The binder covers a surface near the C-terminus of SixA, a phosphohistidine phosphatase from Chromatiales. A β-strand there offers its backbone for pairing, and beside it the last helix and part of an earlier one form a largely hydrophobic patch.

Target sequence: MDLLIIRHAAAENREEFARLGRPDSERPLTRRGIDRMQMAARGLTTMALPIERLVSSPAVRAMQTAEIVAPALECREIESEGVFAPETPVNLAVEWLRKQPRVEGMAVVGHEPHIGQLAETLIAGRPGGNMPMKKGGMMLVRFDNAIGYGSGKLVWALPPAVLRALAD

Starting design, an 86-residue minibinder: SKELLKLLKEAVDIAEKILKQNPDANVAVGYGDDDFWIVITVSKPSKEKLEKVIESIKEFEGKIDKVRFAIIDKDGNIKYETEKKK

Here is the predicted structure of the unmutated complex.
């Protein structure tokens, strides 16, 4: 099974958004974040990844990112799962993934540092020195067997600039 | 671009071949300093293990422009790295 791990695109400034009195979970993508992520999604299309499910953190910025990449992944539905929300324990995301029916590929949209720690836990068995991702960046992790702690192999990690360059 | 996509696919293909030759390592494609990188992670790098992985790298080293190779340990310490062309 392939797991595509996506960091949400550039969002509005946290401090400025907080002054509106709205929850941080409602903080949206910037216009520039949307435009750049749309180009990255066009690059993602060229890779023809066999993704069957698209799952997102419930945060607005993550759901908006998932909406942008969904056509590129040929996913009609976006599932929302709280285990990918920021500041959620990484082991809850691992346990959720372990319970899923096996599919050829799944994509997840989340937040740093959570998704970097998730990737490291899946590959190395524990969170540790971080596997940082840029906003709009992606990692492909492959599981020859059941999803679990240390059972994944990193296939590639690509920054958003490279993903955009694939579109040209 | 078509050129960049082709280069990425070639890098992934090479990484898979090196992984088959070194099944106890992790081999991944990354991008940095204007090059694709094939990064081989060896958890417990002995001299013998590093020499075997370097031998696998040398089969492909220099055959594809804009693709470089590195061997790192589990802590991220660089054990081997190809030089940048130009």
């Amino acid at each position: 099974m392939d797991l595509l791990i996506i960091r949400h695109a550039a969002a509005e400034n946290r401090e400025e958004f907080a002054r509106l009195g709205r929850p941080d979970s409602e903080r949206p993508l910037t216009r520039r974040g949307i435009d750049r992520m749309q180009m990255a999604a066009r690059g993602l299309t060229t890779m023809a990844l066999p993704i069957e499910r698209l799952v997102s953190s419930p945060a607005v910025r993550a759901m908006q990112t998932a909406e942008i990449v969904a056509p590129a992944l040929e996913c009609r539905e976006i599932e929302s799962e709280g285990v990918f929300a920021p500041e959620t324990p990484v082991n809850l995301a691992v346990e959720w993934l372990r319970k899923q029916p096996r599919v050829e590929g799944m994509a997840v949209v989340g937040h740093e540092p959570h998704i970097g720690q998730l990737a490291e836990t899946l590959i190395a068995g524990r969170p540790g020195g971080n596997m940082p991702m840029k906003k709009g960046g992606m990692m492909l992790v492959r599981f020859d067997n059941a999803i679990g702690y240390g059972s994944g192999k990193l296939v590639w990690a690509l920054p958003p600039a490279v993903l955009r360059a694939l579109a040209d | 671009s078509k050129e960049l996509l082709k280069l990425l696919k070639e890098a992934v293909d090479i990484a898979e071949k090196i992984l088959k030759q070194n099944p106890d390592a992790n081999v991944a494609v990354g991008y940095g300093d204007d090059d694709f990188w094939i990064v081989i992670t060896v958890s417990k790098p002995s001299k013998e293990k590093l020499e075997k992985v370097i031998e696998s790298i040398k089969e492909f080293e220099g055959k594809i422009d804009k693709v470089r190779f590195a061997i790192i340990d589990k802590d991220g310490n660089i054990k081997y790295e190809t030089e940048k062309k130009k």

At the outset, the binder's first strand pairs with the target through backbone hydrogen bonds from V29 to target V155 and A157, with binder A28, Y31 and F36 adding nonpolar contacts. Its first helix lays L4, L5 and L8 across the hydrophobic patch and sets E16 opposite target R142. All the structures and effects described here are computed from predictions of the interface, and none is measured. Each design makes one edit to the parent, meaning the best design so far.

## S1D at the N-terminus

The S1D mutant shows diminished predicted binding to the target. In the parent, S1 makes backbone hydrogen bonds with target A165, L166 and D168, at the end of the target chain. With aspartate there, the binder cannot be placed reliably, so there are no new contacts to interpret. Repulsion from target D168 is plausible, but it is only a guess. Serine stays.

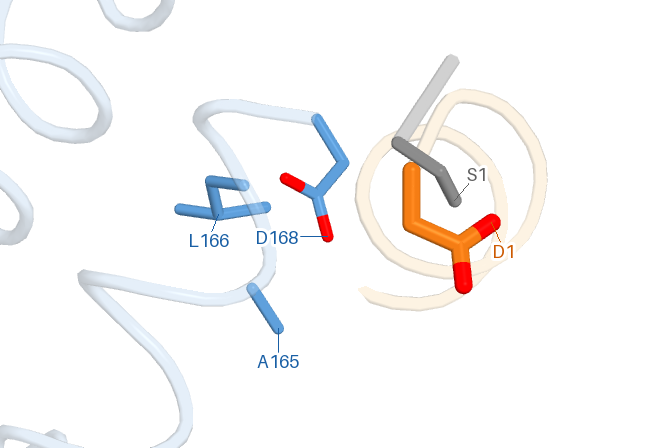
Binder edit S1D beside target A165, L166 and D168, with the old side chain in gray, the new one in orange and the target residues in blue. Each close-up shows one of several predicted models, with close polar atoms joined by dashes; the discussion ignores those that don't recur across predictions.

## L19N in the first helix

For L19N, the computed result is much tighter binding to the target. The position itself explains little, since leucine and asparagine both only graze target K153. The visible gain is nearby, where binder N26 now hydrogen-bonds to the backbone of target L154. A smaller, polar residue at 19 may let the start of the first strand settle against the target. This design becomes the parent.

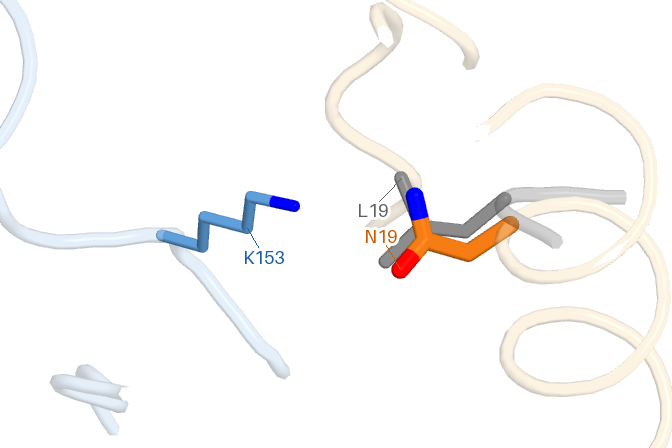
Binder edit L19N, shown with target K153.

## E16N in the first helix

In this binder, E16N is predicted to reduce binding sharply. The glutamate forms a salt bridge with target R142, whereas the shorter, neutral asparagine finds no lasting partner. Binder L8 also loses its contact with target L158, about two turns back along the helix, which suggests that the salt bridge helps seat the helix as a whole. The parent keeps E16.

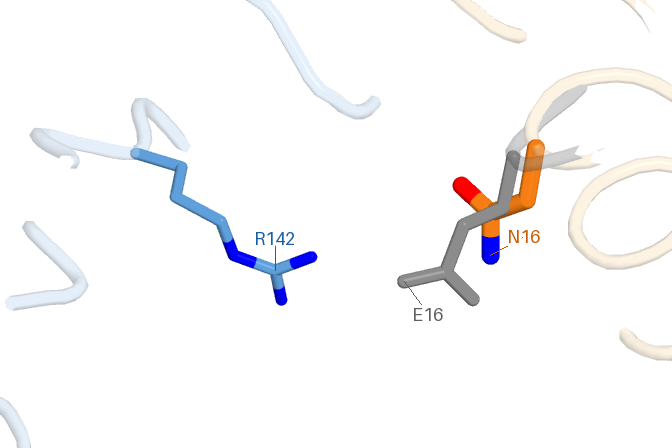
Binder edit E16N, shown with target R142.

## G30V in the first strand

The G30V mutant leaves predicted target binding essentially preserved. Glycine makes only glancing contact with target A157, and valine does no more. Valine generally suits a β-strand, and there appears to be room for it, but its extra carbons find no real purchase on the target. The edit is not carried forward.

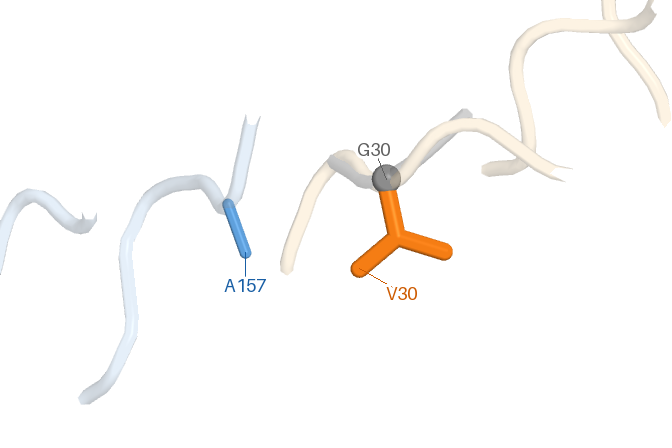
Binder edit G30V, shown with target A157.

## K79Y in the fourth strand

Computed binding to the target is tighter for K79Y. Neither lysine nor tyrosine makes a persistent contact with the target, so the contacts do not explain the gain. Tyrosine is a good strand former and might help the binder's own sheet, though that is speculation. The parent now carries L19N and K79Y.

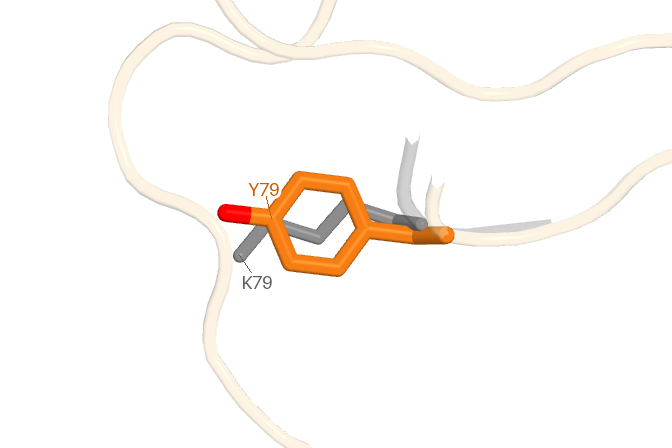
Binder edit K79Y, with no target residue near enough to be drawn.

## P23G in the loop after the first helix

In this binder, P23G reduces predicted binding. Proline brushes target K153, and glycine gives up even that light touch. The lost contact is small, so the backbone may matter more: proline restricts the loop leading into the pairing strand, while glycine would loosen it. Proline is retained.

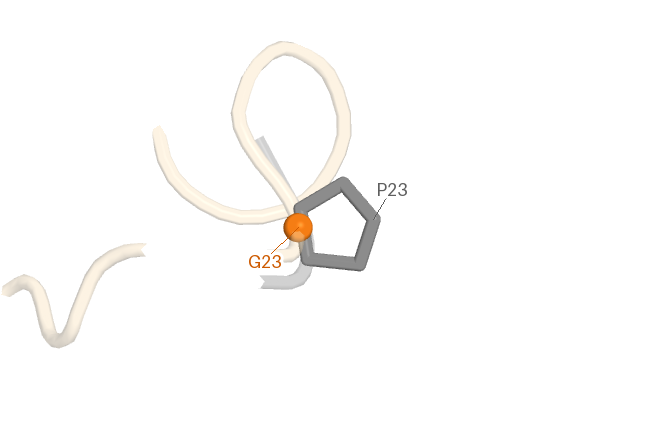
Binder edit P23G, with no target residue within drawing distance.

## V29Y in the first strand

The V29Y mutant has greatly diminished predicted binding. Locally it looks attractive, because the backbone hydrogen bonds to target V155 and A157 survive and the ring adds contacts with target W156 and L158. The cost appears along the binder's first helix: S1 loses its backbone bond to target L166, L8 leaves target L158, and E16 parts from target R142. My reading is that the ring takes space the helix needs and pushes it out of position. Valine stays.

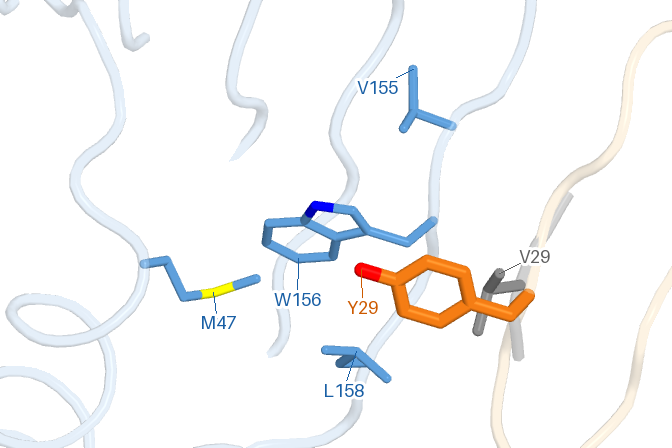
Binder edit V29Y among target M47, V155, W156 and L158.

## N26I in the first strand

For N26I, computed binding is far weaker. Asparagine hydrogen-bonds to the backbone of target L154, which an isoleucine side chain cannot do. Isoleucine instead leans on target I123, and binder V12 gains a contact with target V155, but these nonpolar additions do not compensate. The same hydrogen bond appeared with the large gain from L19N, so both results point to it as an anchor for this end of the strand. The parent keeps N26.

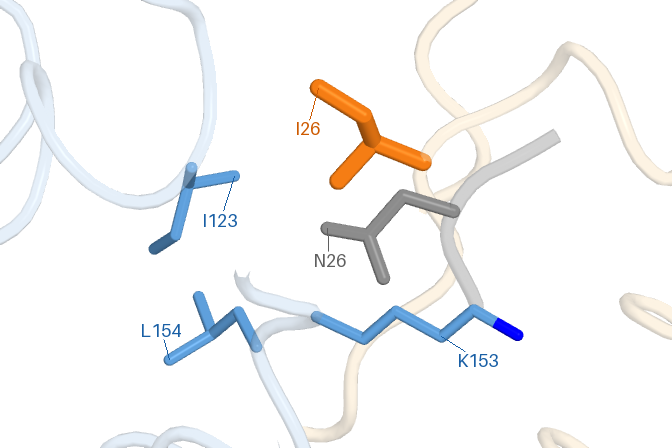
Binder edit N26I, shown with target I123, K153 and L154.

## E16K in the first helix

In this binder, E16K strongly reduces modelled binding. The salt bridge to target R142 gives way to a positive charge sitting close to the arginine. Repulsion probably contributes, but neutral asparagine also carries a large penalty, so the simplest inference for both edits is that losing the acidic partner for R142 is costly in itself. Glutamate again stays.

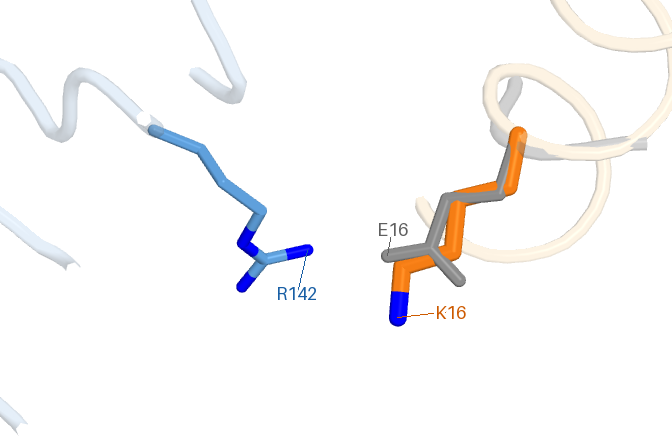
Binder edit E16K, shown with target R142.

## K74Y in a later loop

The K74Y mutant shows enhanced predicted binding to the target. Lysine only skims target N130. Tyrosine rests against target I123 and A124, and the residue makes a backbone hydrogen bond with N130. Contacts also grow around the pairing strand: binder P23 gains a backbone hydrogen bond with target K153, N26 settles against target L154, and A28 meets target V155. The ring seems to suit this nonpolar helical surface better than a flexible, charged chain, and it may steady the neighboring interface. K74Y joins L19N and K79Y in the parent.

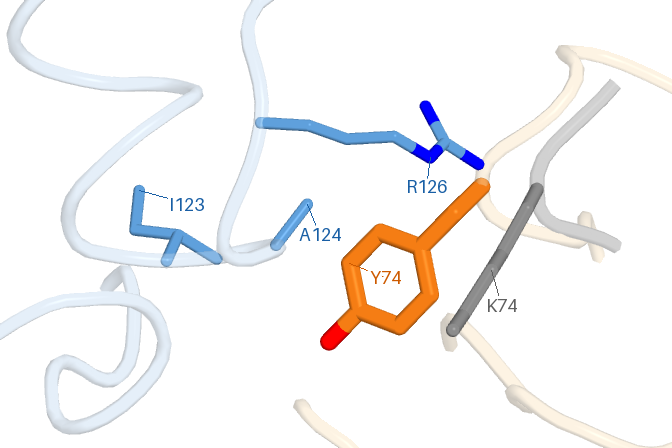
Binder edit K74Y beside target I123, A124 and R126.

## L5H in the first helix

The computed outcome for L5H is much weaker binding. Leucine spans target T46 and L166, touching both helices of the hydrophobic patch. Histidine stays against T46 and even hydrogen-bonds to its backbone, but it no longer engages L166. A flat, polar ring is probably a poor fit where leucine covers nonpolar surface, and the new bond does not make up for it. Leucine is kept.

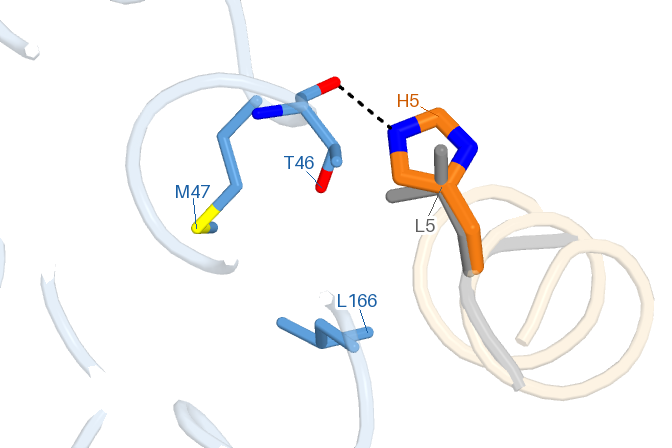
Binder edit L5H, shown with target T46, M47 and L166.

## I14V in the first helix

In this binder, I14V does not appreciably alter predicted binding. Although this helix lies on the target, neither residue at position 14 has a sustained contact with it. Trimming one carbon from a branched hydrophobic side chain appears to be tolerated without offering anything, and the parent is unchanged.

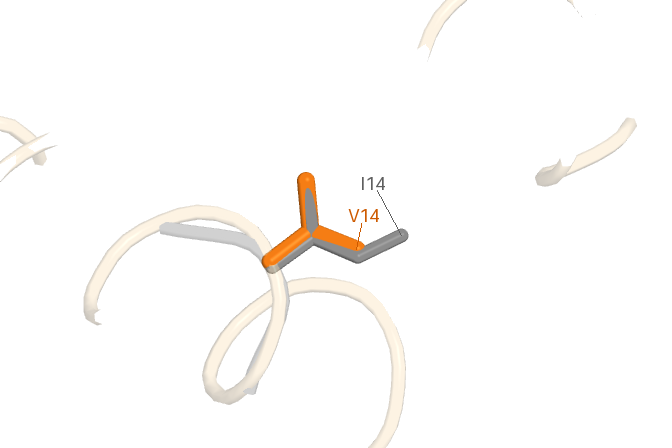
Binder edit I14V, with no target residue close enough to show.

## V12Y in the first helix

With the V12Y mutant, predicted target binding is severely diminished. Valine sits lightly against target V155 and W156. Tyrosine presses on W156 and hydrogen-bonds to it, and binder L8 picks up target L166. Meanwhile binder S1 loses its backbone bond to L166, L5 comes off target T46, and the salt bridge from E16 to target R142 breaks. As with V29Y, a large ring near W156 seems to win local contacts by shifting the helix away from more valuable ones. Valine remains.

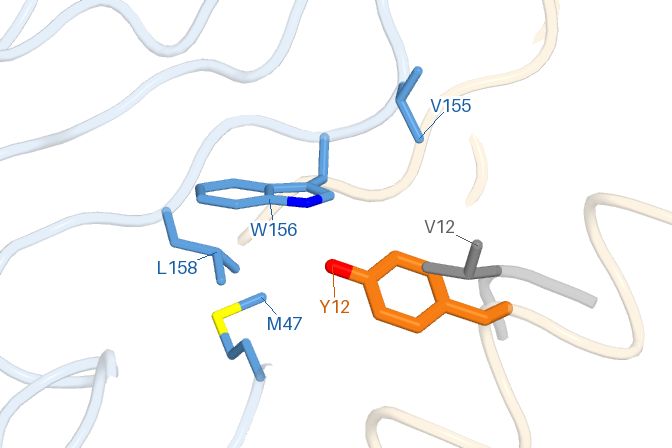
Binder edit V12Y among target M47, V155, W156 and L158.

## A28V in the first strand

Computed binding is far weaker for A28V. The parent's alanine fits against target L154 and V155, right beside the backbone pairing at binder V29. The valine design gives no trustworthy arrangement of the complex, so its contacts cannot tell us why. A branched side chain may simply be too large where the strands approach so closely. Alanine stays.

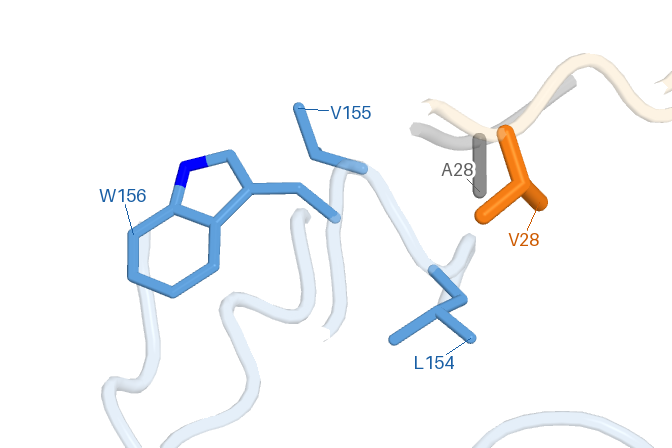
Binder edit A28V, shown with target L154, V155 and W156.

## N19D in the first helix

In this binder, N19D is expected to reduce binding. In the current parent, N19 hydrogen-bonds to target K153. Aspartate lies against that lysine and forms a salt bridge with it, but binder P23 loses its backbone bond to K153 and A28 loses contact with target V155. Taken with L19N, this suggests that position 19 matters through how the following loop and strand sit, and that a neutral amide serves them better than leucine or aspartate. The parent keeps N19.

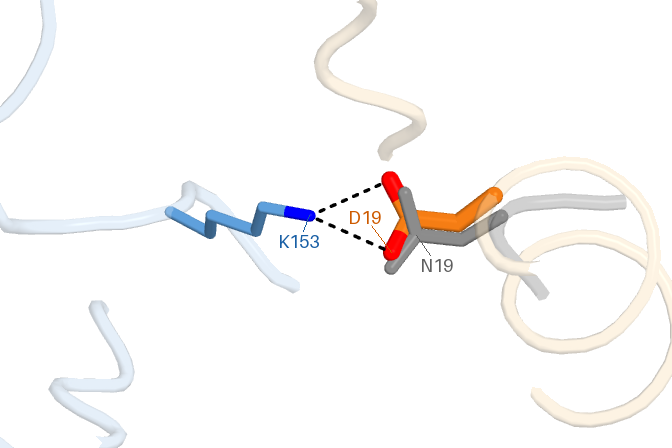
Binder edit N19D, shown with target K153.

## A25M in the loop before the first strand

In the A25M mutant, predicted target binding is more or less preserved. Alanine has only marginal contact with target K153, and the longer methionine achieves the same. The added length presumably lies away from the interface, and the edit is not adopted.

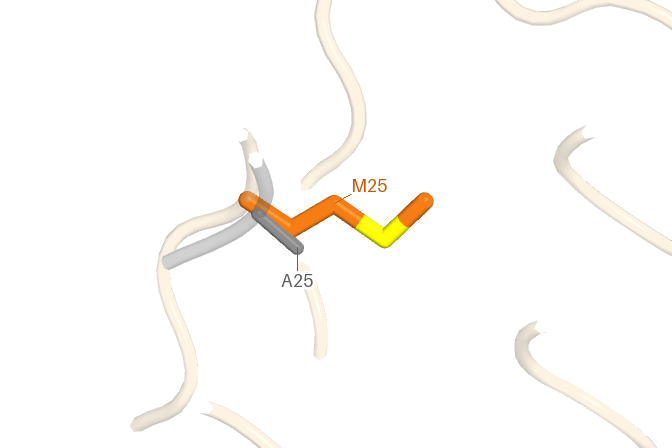
Binder edit A25M, with no target residue near enough to appear.

## The resulting binder

The best design carries L19N, K74Y and K79Y. Its interface is confidently modelled, and its predicted binding is far better than that of the starting design. It retains the strand pairing and hydrophobic contacts, engages target K153 and L154 more fully, and extends onto target I123 and A124, with a nearby salt bridge from binder D75 to target R126.

Final sequence: SKELLKLLKEAVDIAEKINKQNPDANVAVGYGDDDFWIVITVSKPSKEKLEKVIESIKEFEGKIDKVRFAIIDYDGNIYYETEKKK

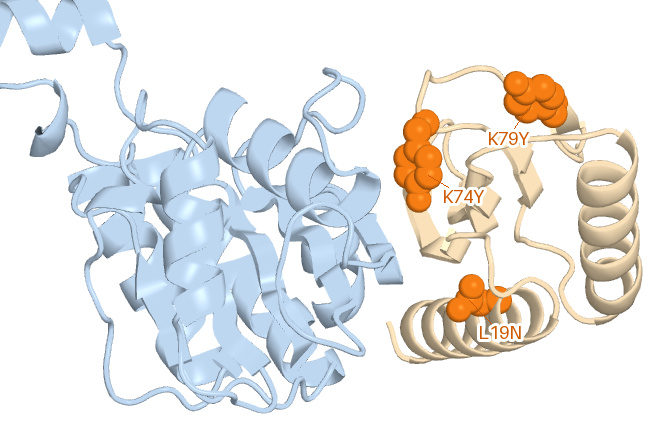
The whole final complex, with the target in pale blue, the binder in pale orange and the side chains that differ from the start as orange spheres.

The predictions favor a binder that pairs a strand with target V155 and A157 and keeps the nearby side chains compact: alanine at binder position 28, and valine at 12 and 29. On the first helix they favor leucine at 5, spanning target T46 and L166, and glutamate at 16, facing target R142. Binder L4, L8, Y31 and F36 complete the nonpolar cover, though none is tested by an edit.

Around target K153 and L154, the predictions prefer asparagine at binder positions 19 and 26, with proline at 23 between them. Tyrosine suits 74, against target I123 and A124, and also helps at 79 for reasons the contacts do not reveal. Positions 14, 25 and 30 are indifferent to the edits tried.

The edits to avoid, by these predictions, are aspartate at 1 or 19, histidine at 5, glycine at 23, removal of the acid at 16 or the amide at 26, and added bulk at 12, 28 or 29. On this surface, new contacts are favored when they leave the existing helix and strand contacts in place.